# A nanobody against a Synechococcus tetratricopeptide repeat protein

A largely helical surface that mixes hydrocarbon with charge poses a double problem for a binder. Nonpolar groups favor burial, whereas charged groups give up water only at a cost that a suitable partner must repay. The target here, a tetratricopeptide repeat family protein from Synechococcus, presented such a surface to a nanobody.

Target sequence: MGKGQLTKAIGVGMGLVILSACRSSHLEADSCLADVEANALDRALQRCNRVVKAHPQDPRPRNDRFLLHTLLQNKQAACQDIAQAAALLQASGAKSHNDLRAEILVRADSCR

Starting nanobody: EVQLVESGGGLVQAGGSLRLSCVASGITLENSIMAWYRQPPGNERDWVATIFGDVTVYADSVKGRFTVSRDNAKNTLYLQMNSLEPEDTATYYCWDLNRRIWGQGTLVTVSS

Folding the sequences together gives this model.
Amino acid sequence: MGKGQLTKAIGVGMGLVILSACRSSHLEADSCLADVEANALDRALQRCNRVVKAHPQDPRPRNDRFLLHTLLQNKQAACQDIAQAAALLQASGAKSHNDLRAEILVRADSCR
Amino acid sequence: EVQLVESGGGLVQAGGSLRLSCVASGITLENSIMAWYRQPPGNERDWVATIFGDVTVYADSVKGRFTVSRDNAKNTLYLQMNSLEPEDTATYYCWDLNRRIWGQGTLVTVSS
């Protein structure tokens, strides 16, 4: 039991900005569809639920969850997600990429 | 380099049928969430259908008339369109939803 190299790194870190950056990097806003498999859609949905919670003001994970719910034939849940994605897109003004806006609007229209 | 090439469009009378093809290179359709979209002249894109693994989902406007299928050996996606109506007139696009890549489109014109 002859080493403790972890001790000196802990004693120095104090910048609040550094800690904020580290906390935000675990669940990327565009990661809902990463490595998704057709026979594991429920697992992909559960992961995307965590992404949505981590990025509540980003329309992208709700737009991705629309697709997962659609594939799971959860039409009402899909349409709730895309309505929220569209609302977030509207609130962001001109910050959204044109392709994302077009995709969200097409999906919202598919909900009647 | 990824390419999706749609073909099989043309002029058809109402009540007729067409089959569209989408040949992929640089990706494997078997592992992709694939979709058909269409853009009526002068209008926004509409979603038509999505396929992933054994799951297929259709827009209400085409359900029962259109069928999506995939030939993994030819790396080709198909859209069988039956009972065509003038409202089905559009440029049809094949999309890879994982990579957000689409083809050039193929025009379908349904005359009354």
């Amino acid at each position: 039991m002859g080493k403790g190299q972890l001790t000196k790194a802990i004693g120095v870190g104090m910048g609040l900005v550094i800690l904020s950056a580290c906390r935000s990097s675990h669940l990327e806003a565009d990661s809902c569809l990463a490595d998704v498999e057709a026979n594991a859609l429920d697992r992909a949905l559960q992961r995307c639920n965590r992404v949505v919670k981590a990025h509540p003001q980003d329309p992208r994970p709700r737009n991705d969850r629309f697709l997962l719910h659609t594939l799971l034939q959860n039409k009402q849940a899909a349409c709730q997600d895309i309505a929220q994605a569209a609302a977030l897109l509207q609130a962001s003004g001109a910050k959204s990429h044109n392709d994302l806006r077009a995709e969200i609007l097409v999906r919202a229209d598919s909900c009647r | 380099e990824v390419q999706l090439v749609e073909s099989g469009g043309g002029l058809v009378q109402a009540g007729g049928s067409l089959r569209l093809s989408c040949v992929a290179s640089g990706i494997t359709l078997e592992n992709s969430i694939m979709a058909w979209y269409r853009q009526p002249p002068g209008n926004e894109r509409d979603w038509v259908a999505t396929i992933f693994g054994d799951v297929t989902v259709y827009a209400d406007s085409v359900k029962g008339r259109f069928t999506v299928s995939r030939d993994n050996a030819k790396n080709t996606l198909y859209l069988q369109m039956n009972s065509l109506e003038p409202e089905d007139t559009a440029t049809y696009y094949c999309w890879d939803l994982n990579r957000r890549i689409w083809g050039q489109g193929t025009l379908v014109t349904v005359s009354s």

All structures and outcomes were computed, with effects on binding inferred from modelled complexes rather than measured. Each candidate was made from, and compared with, the reference, meaning the best design up to that point. Residues are numbered sequentially along each chain, not by an antibody scheme.

## 1. Candidate V57Q

The substitution V57Q replaced a valine in the binder's CDR2 that rested against target Thr70. It amounted to a large downgrade in predicted binding. No reliable placement emerged for the variant, so its contacts could not be read. A longer, polar side chain may have been ill suited to a spot filled by compact hydrocarbon.

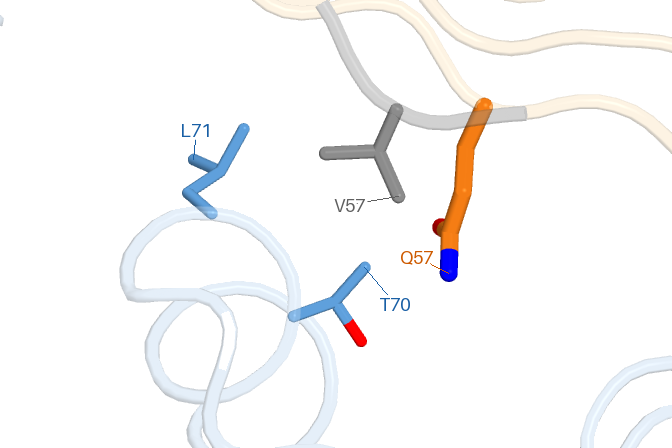
The V57Q site with target Thr70 and Leu71, showing the old side chain in gray, the new one in orange and target residues in blue. Dashes in these pictures mark polar contacts in a single prediction; only those that persist from model to model count as bonds in the text.

## 2. Candidate R100H

Arg100, in the binder's CDR3, formed salt bridges with target Asp64 and Glu103. The R100H variant was predicted to engage the target far less strongly than the reference. Histidine offered only a hydrogen bond to Glu103, although binder Val57 gained contact with target Leu71. Being shorter and mostly uncharged, histidine probably compensated the acidic patch poorly.

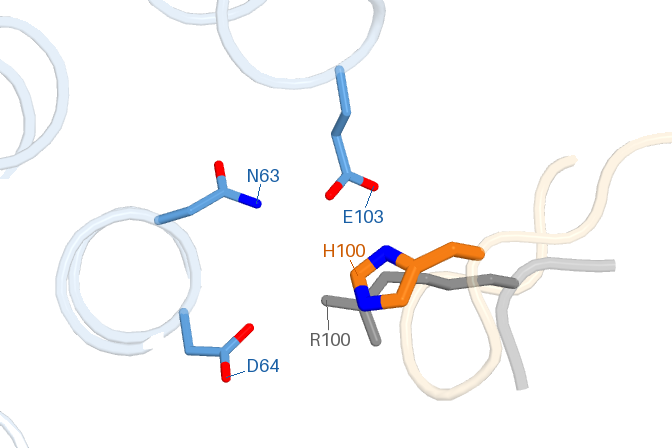
R100H beside target Asn63, Asp64 and Glu103.

## 3. Candidate V55I with L97E

Binder Val55, in CDR2, touched target Leu71, and binder Leu97, in CDR3, touched target Leu67. Modelled with V55I and L97E together, the nanobody was seemingly a stronger binder, and it became the reference.

Ile55 extended its packing to target Leu41. Glu97 still lay against Leu67 and formed a salt bridge with target Arg107, despite approaching the like charge of target Glu103. Either the extra nonpolar contact or the ion pair could have helped, but their contributions were not separated.

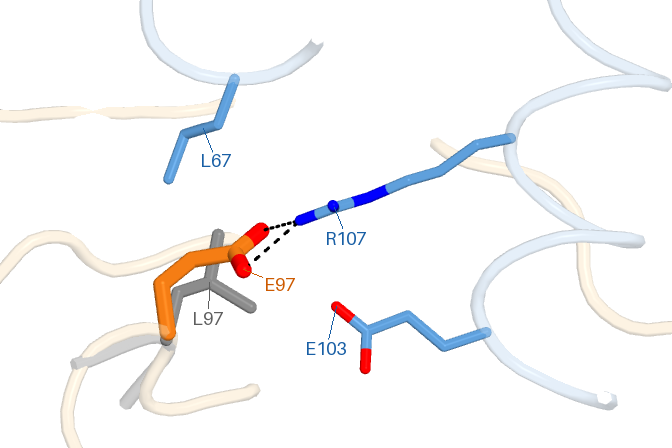
L97E among target Leu67, Glu103 and Arg107.

## 4. Candidate T56I

Thr56, in the binder's CDR2, only grazed target Gln73. After T56I, the computed interface was plausibly about as stable as before, and the reference was retained. Isoleucine found no lasting partner, which suggested that added hydrocarbon had nothing to cover here.

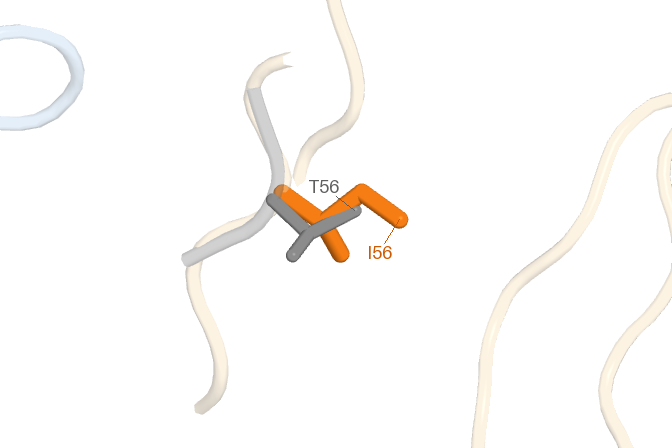
T56I, with no target residue close enough to be drawn.

## 5. Candidate E97F

The substitution E97F removed the binder glutamate that paired with target Arg107 and lay near Leu67 and Glu103. In the model, this variant seemed to bind far less strongly than the reference. The phenyl ring lay against Leu67 and Arg107, but the salt bridge was gone. Packing by a bulky ring was apparently a poor exchange for charge pairing, even with the repulsion from Glu103 relieved.

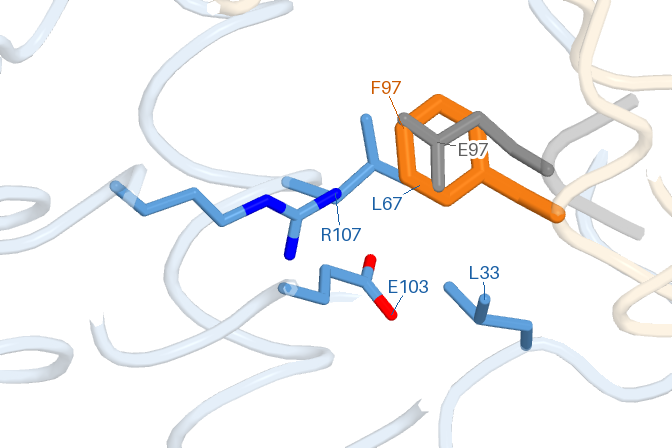
E97F with target Leu33, Leu67, Glu103 and Arg107.

## 6. Candidate F52M

Phe52, in the binder's CDR2, lay against target Val36, Glu37, Ala38, Leu41 and Leu71, where a loop met helical surface. The F52M candidate fell far below the reference in predicted binding. Methionine touched the same residues, so the contacts did not explain the loss. Its flexible, unbranched chain may have been more costly to hold in place.

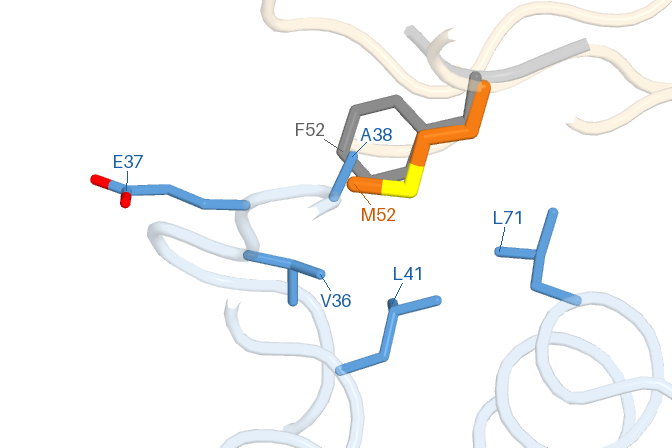
F52M beside target Val36, Glu37, Ala38, Leu41 and Leu71.

## 7. Candidate N98L

Asn98, in the binder's CDR3, had no persistent contact with the target. The substitution N98L counted as an upgrade to predicted binding and was carried forward. Leucine reached Leu33 in a target loop, so a previously unengaged position probably now buried nonpolar surface.

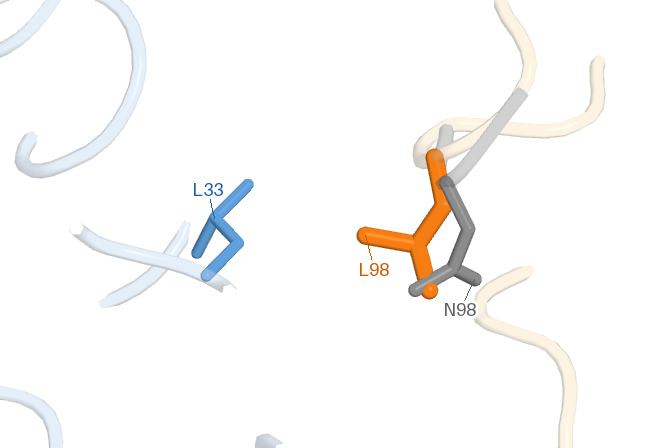
N98L next to target Leu33.

## 8. Candidate I33N

Ile33, in the binder's CDR1, sat against the target's helical Leu67 and Leu71. The I33N variant was computed to engage the target much less strongly than the reference. The model gave no dependable binding arrangement. A likely cause was that the leucines offered an amide no hydrogen bonds to replace those it made with water.

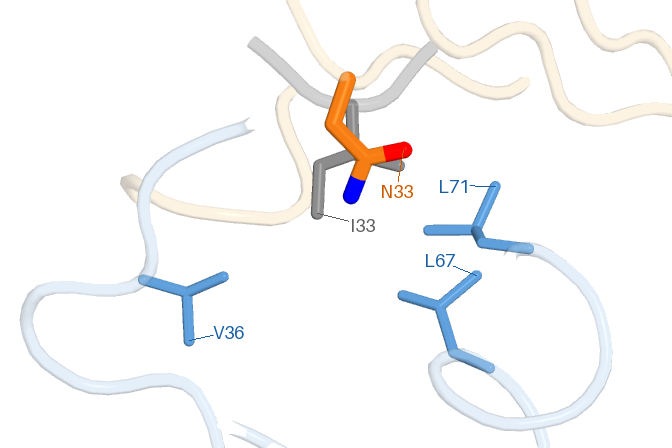
I33N with target Val36, Leu67 and Leu71.

## 9. Candidate W95R

Trp95, at the base of the binder's CDR3, made only glancing contact with target Glu103. In the modelled complex, the W95R variant appeared to be a stronger binder, and it became the reference.

Arg95 formed a salt bridge with Glu103, which presumably outweighed its proximity to the positive target Arg107. Neighboring contacts also shifted: binder Leu98 gained target Val36, while binder Glu97 left target Leu67.

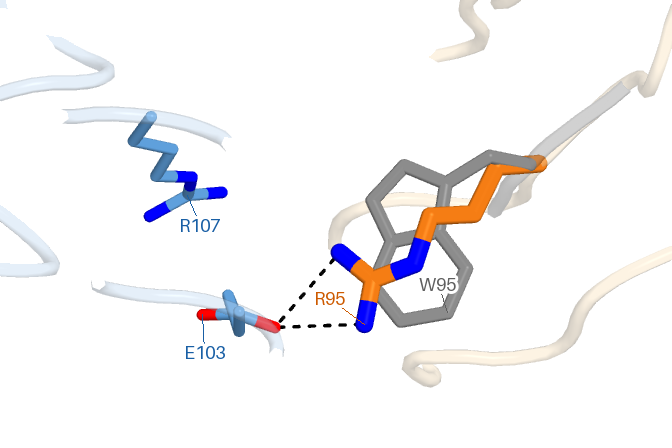
W95R alongside target Glu103 and Arg107.

## 10. Candidate V57A with R95W

The substitution V57A shortened the binder valine touching target Thr70 and Leu71, while R95W removed the arginine paired with target Glu103. The resulting interface was predicted to be less stable, and neither change was kept.

Ala57 retained only Thr70, Trp95 lay against Glu103 without a salt bridge, and binder Leu98 lost target Val36. Binder Arg45 gained contact with target Val106, and backbone hydrogen bonds linked binder Trp47 to target Ser110 and binder Thr56 to target Gln73, but these did not compensate. Undoing W95R probably contributed to the loss, while the share due to alanine remained unknown.

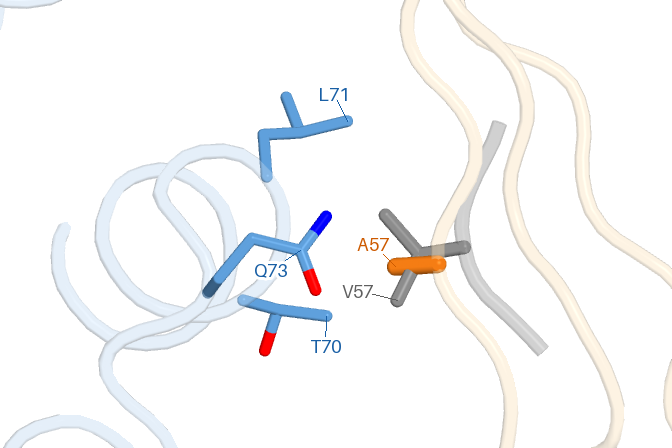
V57A near target Thr70, Leu71 and Gln73.

## 11. Candidate F52L

The substitution F52L removed the binder ring that spanned target Val36, Glu37, Ala38, Leu41 and Leu71. The variant seemed, by prediction, to bind about as strongly as the reference, which stayed in place. Leucine touched only Ala38 and Leu71. Since methionine had kept more partners yet fared badly in an earlier background, shape or rigidity may have mattered more than breadth of contact.

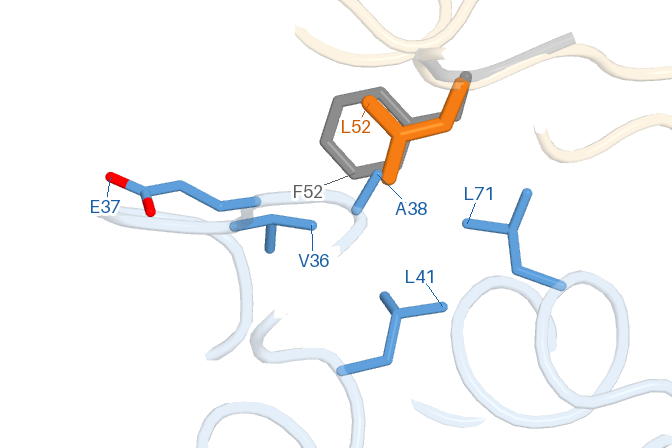
F52L with target Val36, Glu37, Ala38, Leu41 and Leu71.

## 12. Candidate L98W

Binder Leu98 lay against target Leu33 and Val36. The L98W candidate matched the reference in predicted binding and was not adopted. Tryptophan kept Leu33 but lost Val36. Covering Leu33 with a nonpolar group appeared sufficient, with no reward for extra bulk.

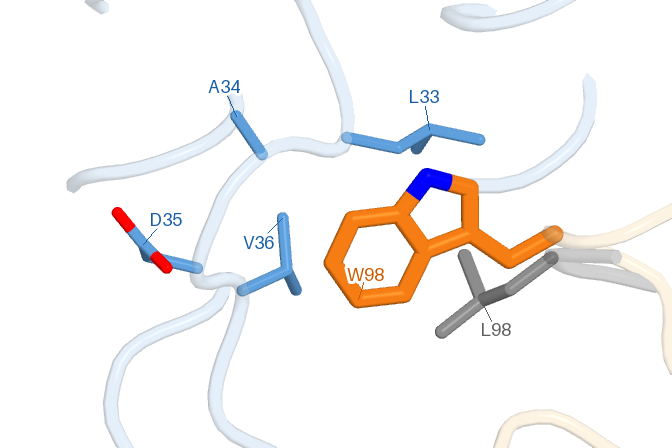
L98W beside target Leu33, Ala34, Asp35 and Val36.

## 13. Candidate R100Q

Binder Arg100 paired with target Asp64 and Glu103 and also lay along the latter. The substitution R100Q was a downgrade in computed binding. Glutamine made only a hydrogen bond to Glu103, while binder Glu97 regained target Leu67 and binder Val57 lost target Thr70. As with histidine, a neutral hydrogen bond seemed an inadequate replacement for an ion pair.

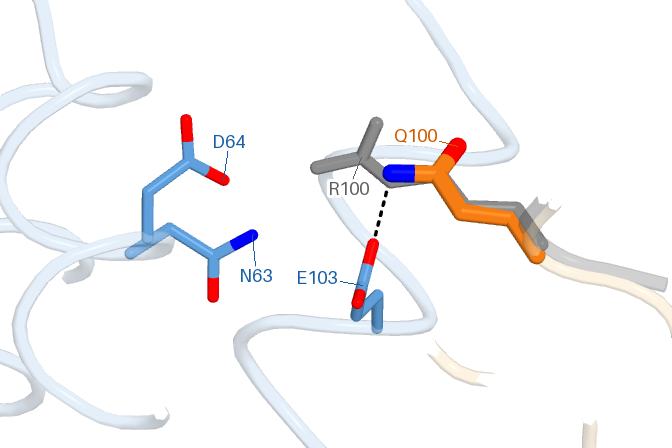
R100Q with target Asn63, Asp64 and Glu103.

## 14. Candidate F52I

The substitution F52I put a β-branched side chain where binder Phe52 met the target's Val36 to Ala38 loop, Leu41 and Leu71. The variant was predicted to engage the target about as strongly as the reference, and phenylalanine was retained. Isoleucine kept every partner except Val36, and binder Thr50 gained contact with Leu71. Aromaticity thus appeared dispensable when a branched hydrocarbon took its place.

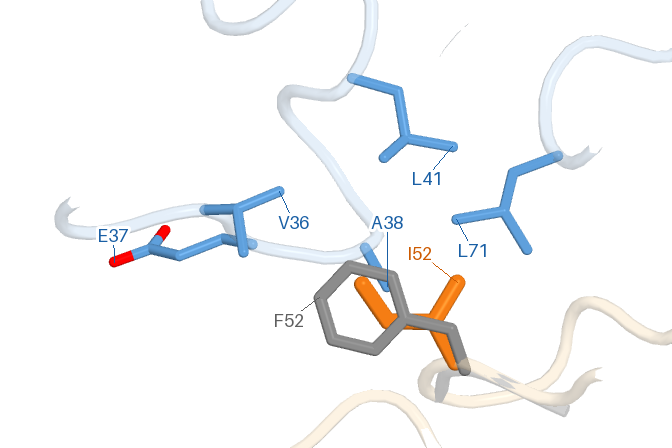
F52I among target Val36, Glu37, Ala38, Leu41 and Leu71.

## 15. Candidate R100K

The substitution R100K exchanged the binder arginine bridging target Asp64 and Glu103 for another cation. Modelled in the complex, the variant was seemingly no different as a binder, and the reference stood.

Lysine packed and paired with Glu103, lost Asp64 and approached the like charge of target Arg107. Set beside histidine and glutamine, it suggested that a positive charge reaching Glu103 mattered more than the bridge to Asp64.

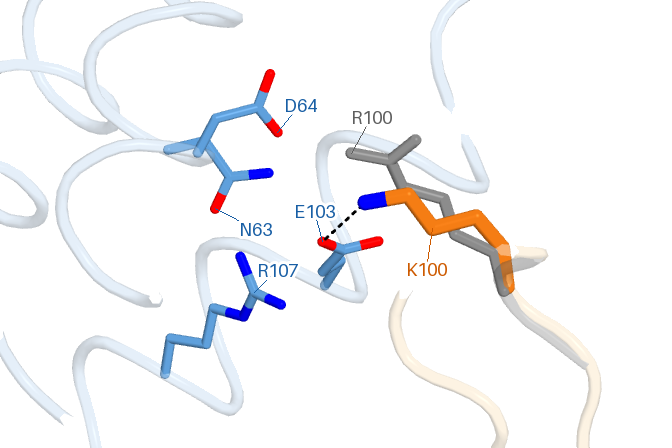
R100K near target Asn63, Asp64, Glu103 and Arg107.

## 16. Candidate E97L with R100I

Binder Glu97 paired with target Arg107, and binder Arg100 with target Asp64 and Glu103. After E97L and R100I, the modelled interface was plausibly less stable, so both were discarded.

Leu97 rested on target Leu67, and Ile100 merely brushed target Asp99. Binder Arg95 was no longer close to Arg107, and binder Leu98 lost target Val36. The missing salt bridges were the likely cause, in line with the single substitutions at these positions, though the loss could not be apportioned.

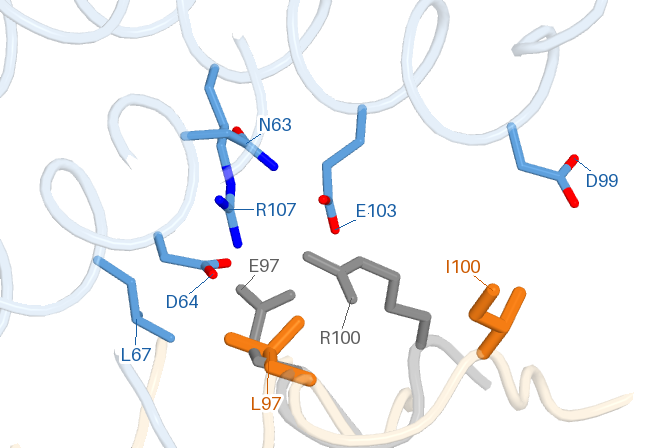
R100I and E97L with target Asn63, Asp64, Leu67, Asp99, Glu103 and Arg107.

## 17. Candidate I33L

The substitution I33L replaced the binder isoleucine lying against target Leu67 and Leu71 with its isomer. In the model, the variant seemed to bind about as strongly as the reference and did not displace it. Both contacts survived, although binder Leu98 lost target Val36. Given the result with asparagine, nonpolar character probably mattered more here than the position of the branch.

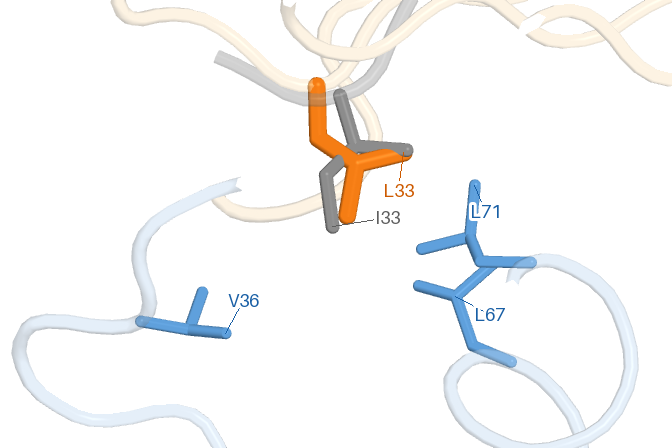
I33L beside target Val36, Leu67 and Leu71.

## What the target asked of a binder

The best design was candidate 9, which carried V55I, W95R, L97E and N98L. Its interface was modelled with confidence, and its predicted binding was far better than that of the starting nanobody.

Final nanobody: EVQLVESGGGLVQAGGSLRLSCVASGITLENSIMAWYRQPPGNERDWVATIFGDITVYADSVKGRFTVSRDNAKNTLYLQMNSLEPEDTATYYCRDELRRIWGQGTLVTVSS

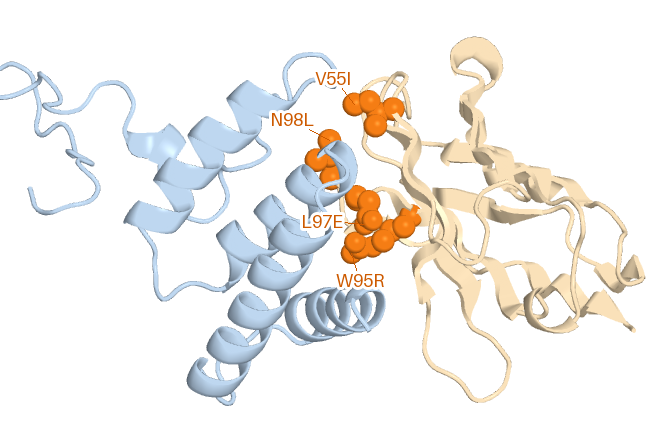
The whole final complex, with the target in pale blue, the binder in pale orange and the side chains that differ from the start as orange spheres.

The predictions favored hydrocarbon over the target's Leu41, Leu67, Thr70 and Leu71 and the adjoining loop. Binder position 33 accepted isoleucine or leucine, and position 52 accepted phenylalanine, leucine or isoleucine. Ile55 and Val57 extended this cover, while leucine or tryptophan at 98 reached target Leu33. Binder framework residues Tyr37 and Trp47 touched target Val106 and Thr70 respectively, but were never varied. Nor was binder Asp46, which remained near the like charge of target Asp109.

At the charged patch, the predictions favored complementary ions in CDR3: arginine at 95 and arginine or lysine at 100 for target Glu103, and glutamate at 97 for target Arg107. They gave no reward for isoleucine at 56 or extra bulk at 98. They argued against polar amides at 33 and 57, methionine at 52, and trading the CDR3 salt bridges for neutral hydrogen bonds or nonpolar packing.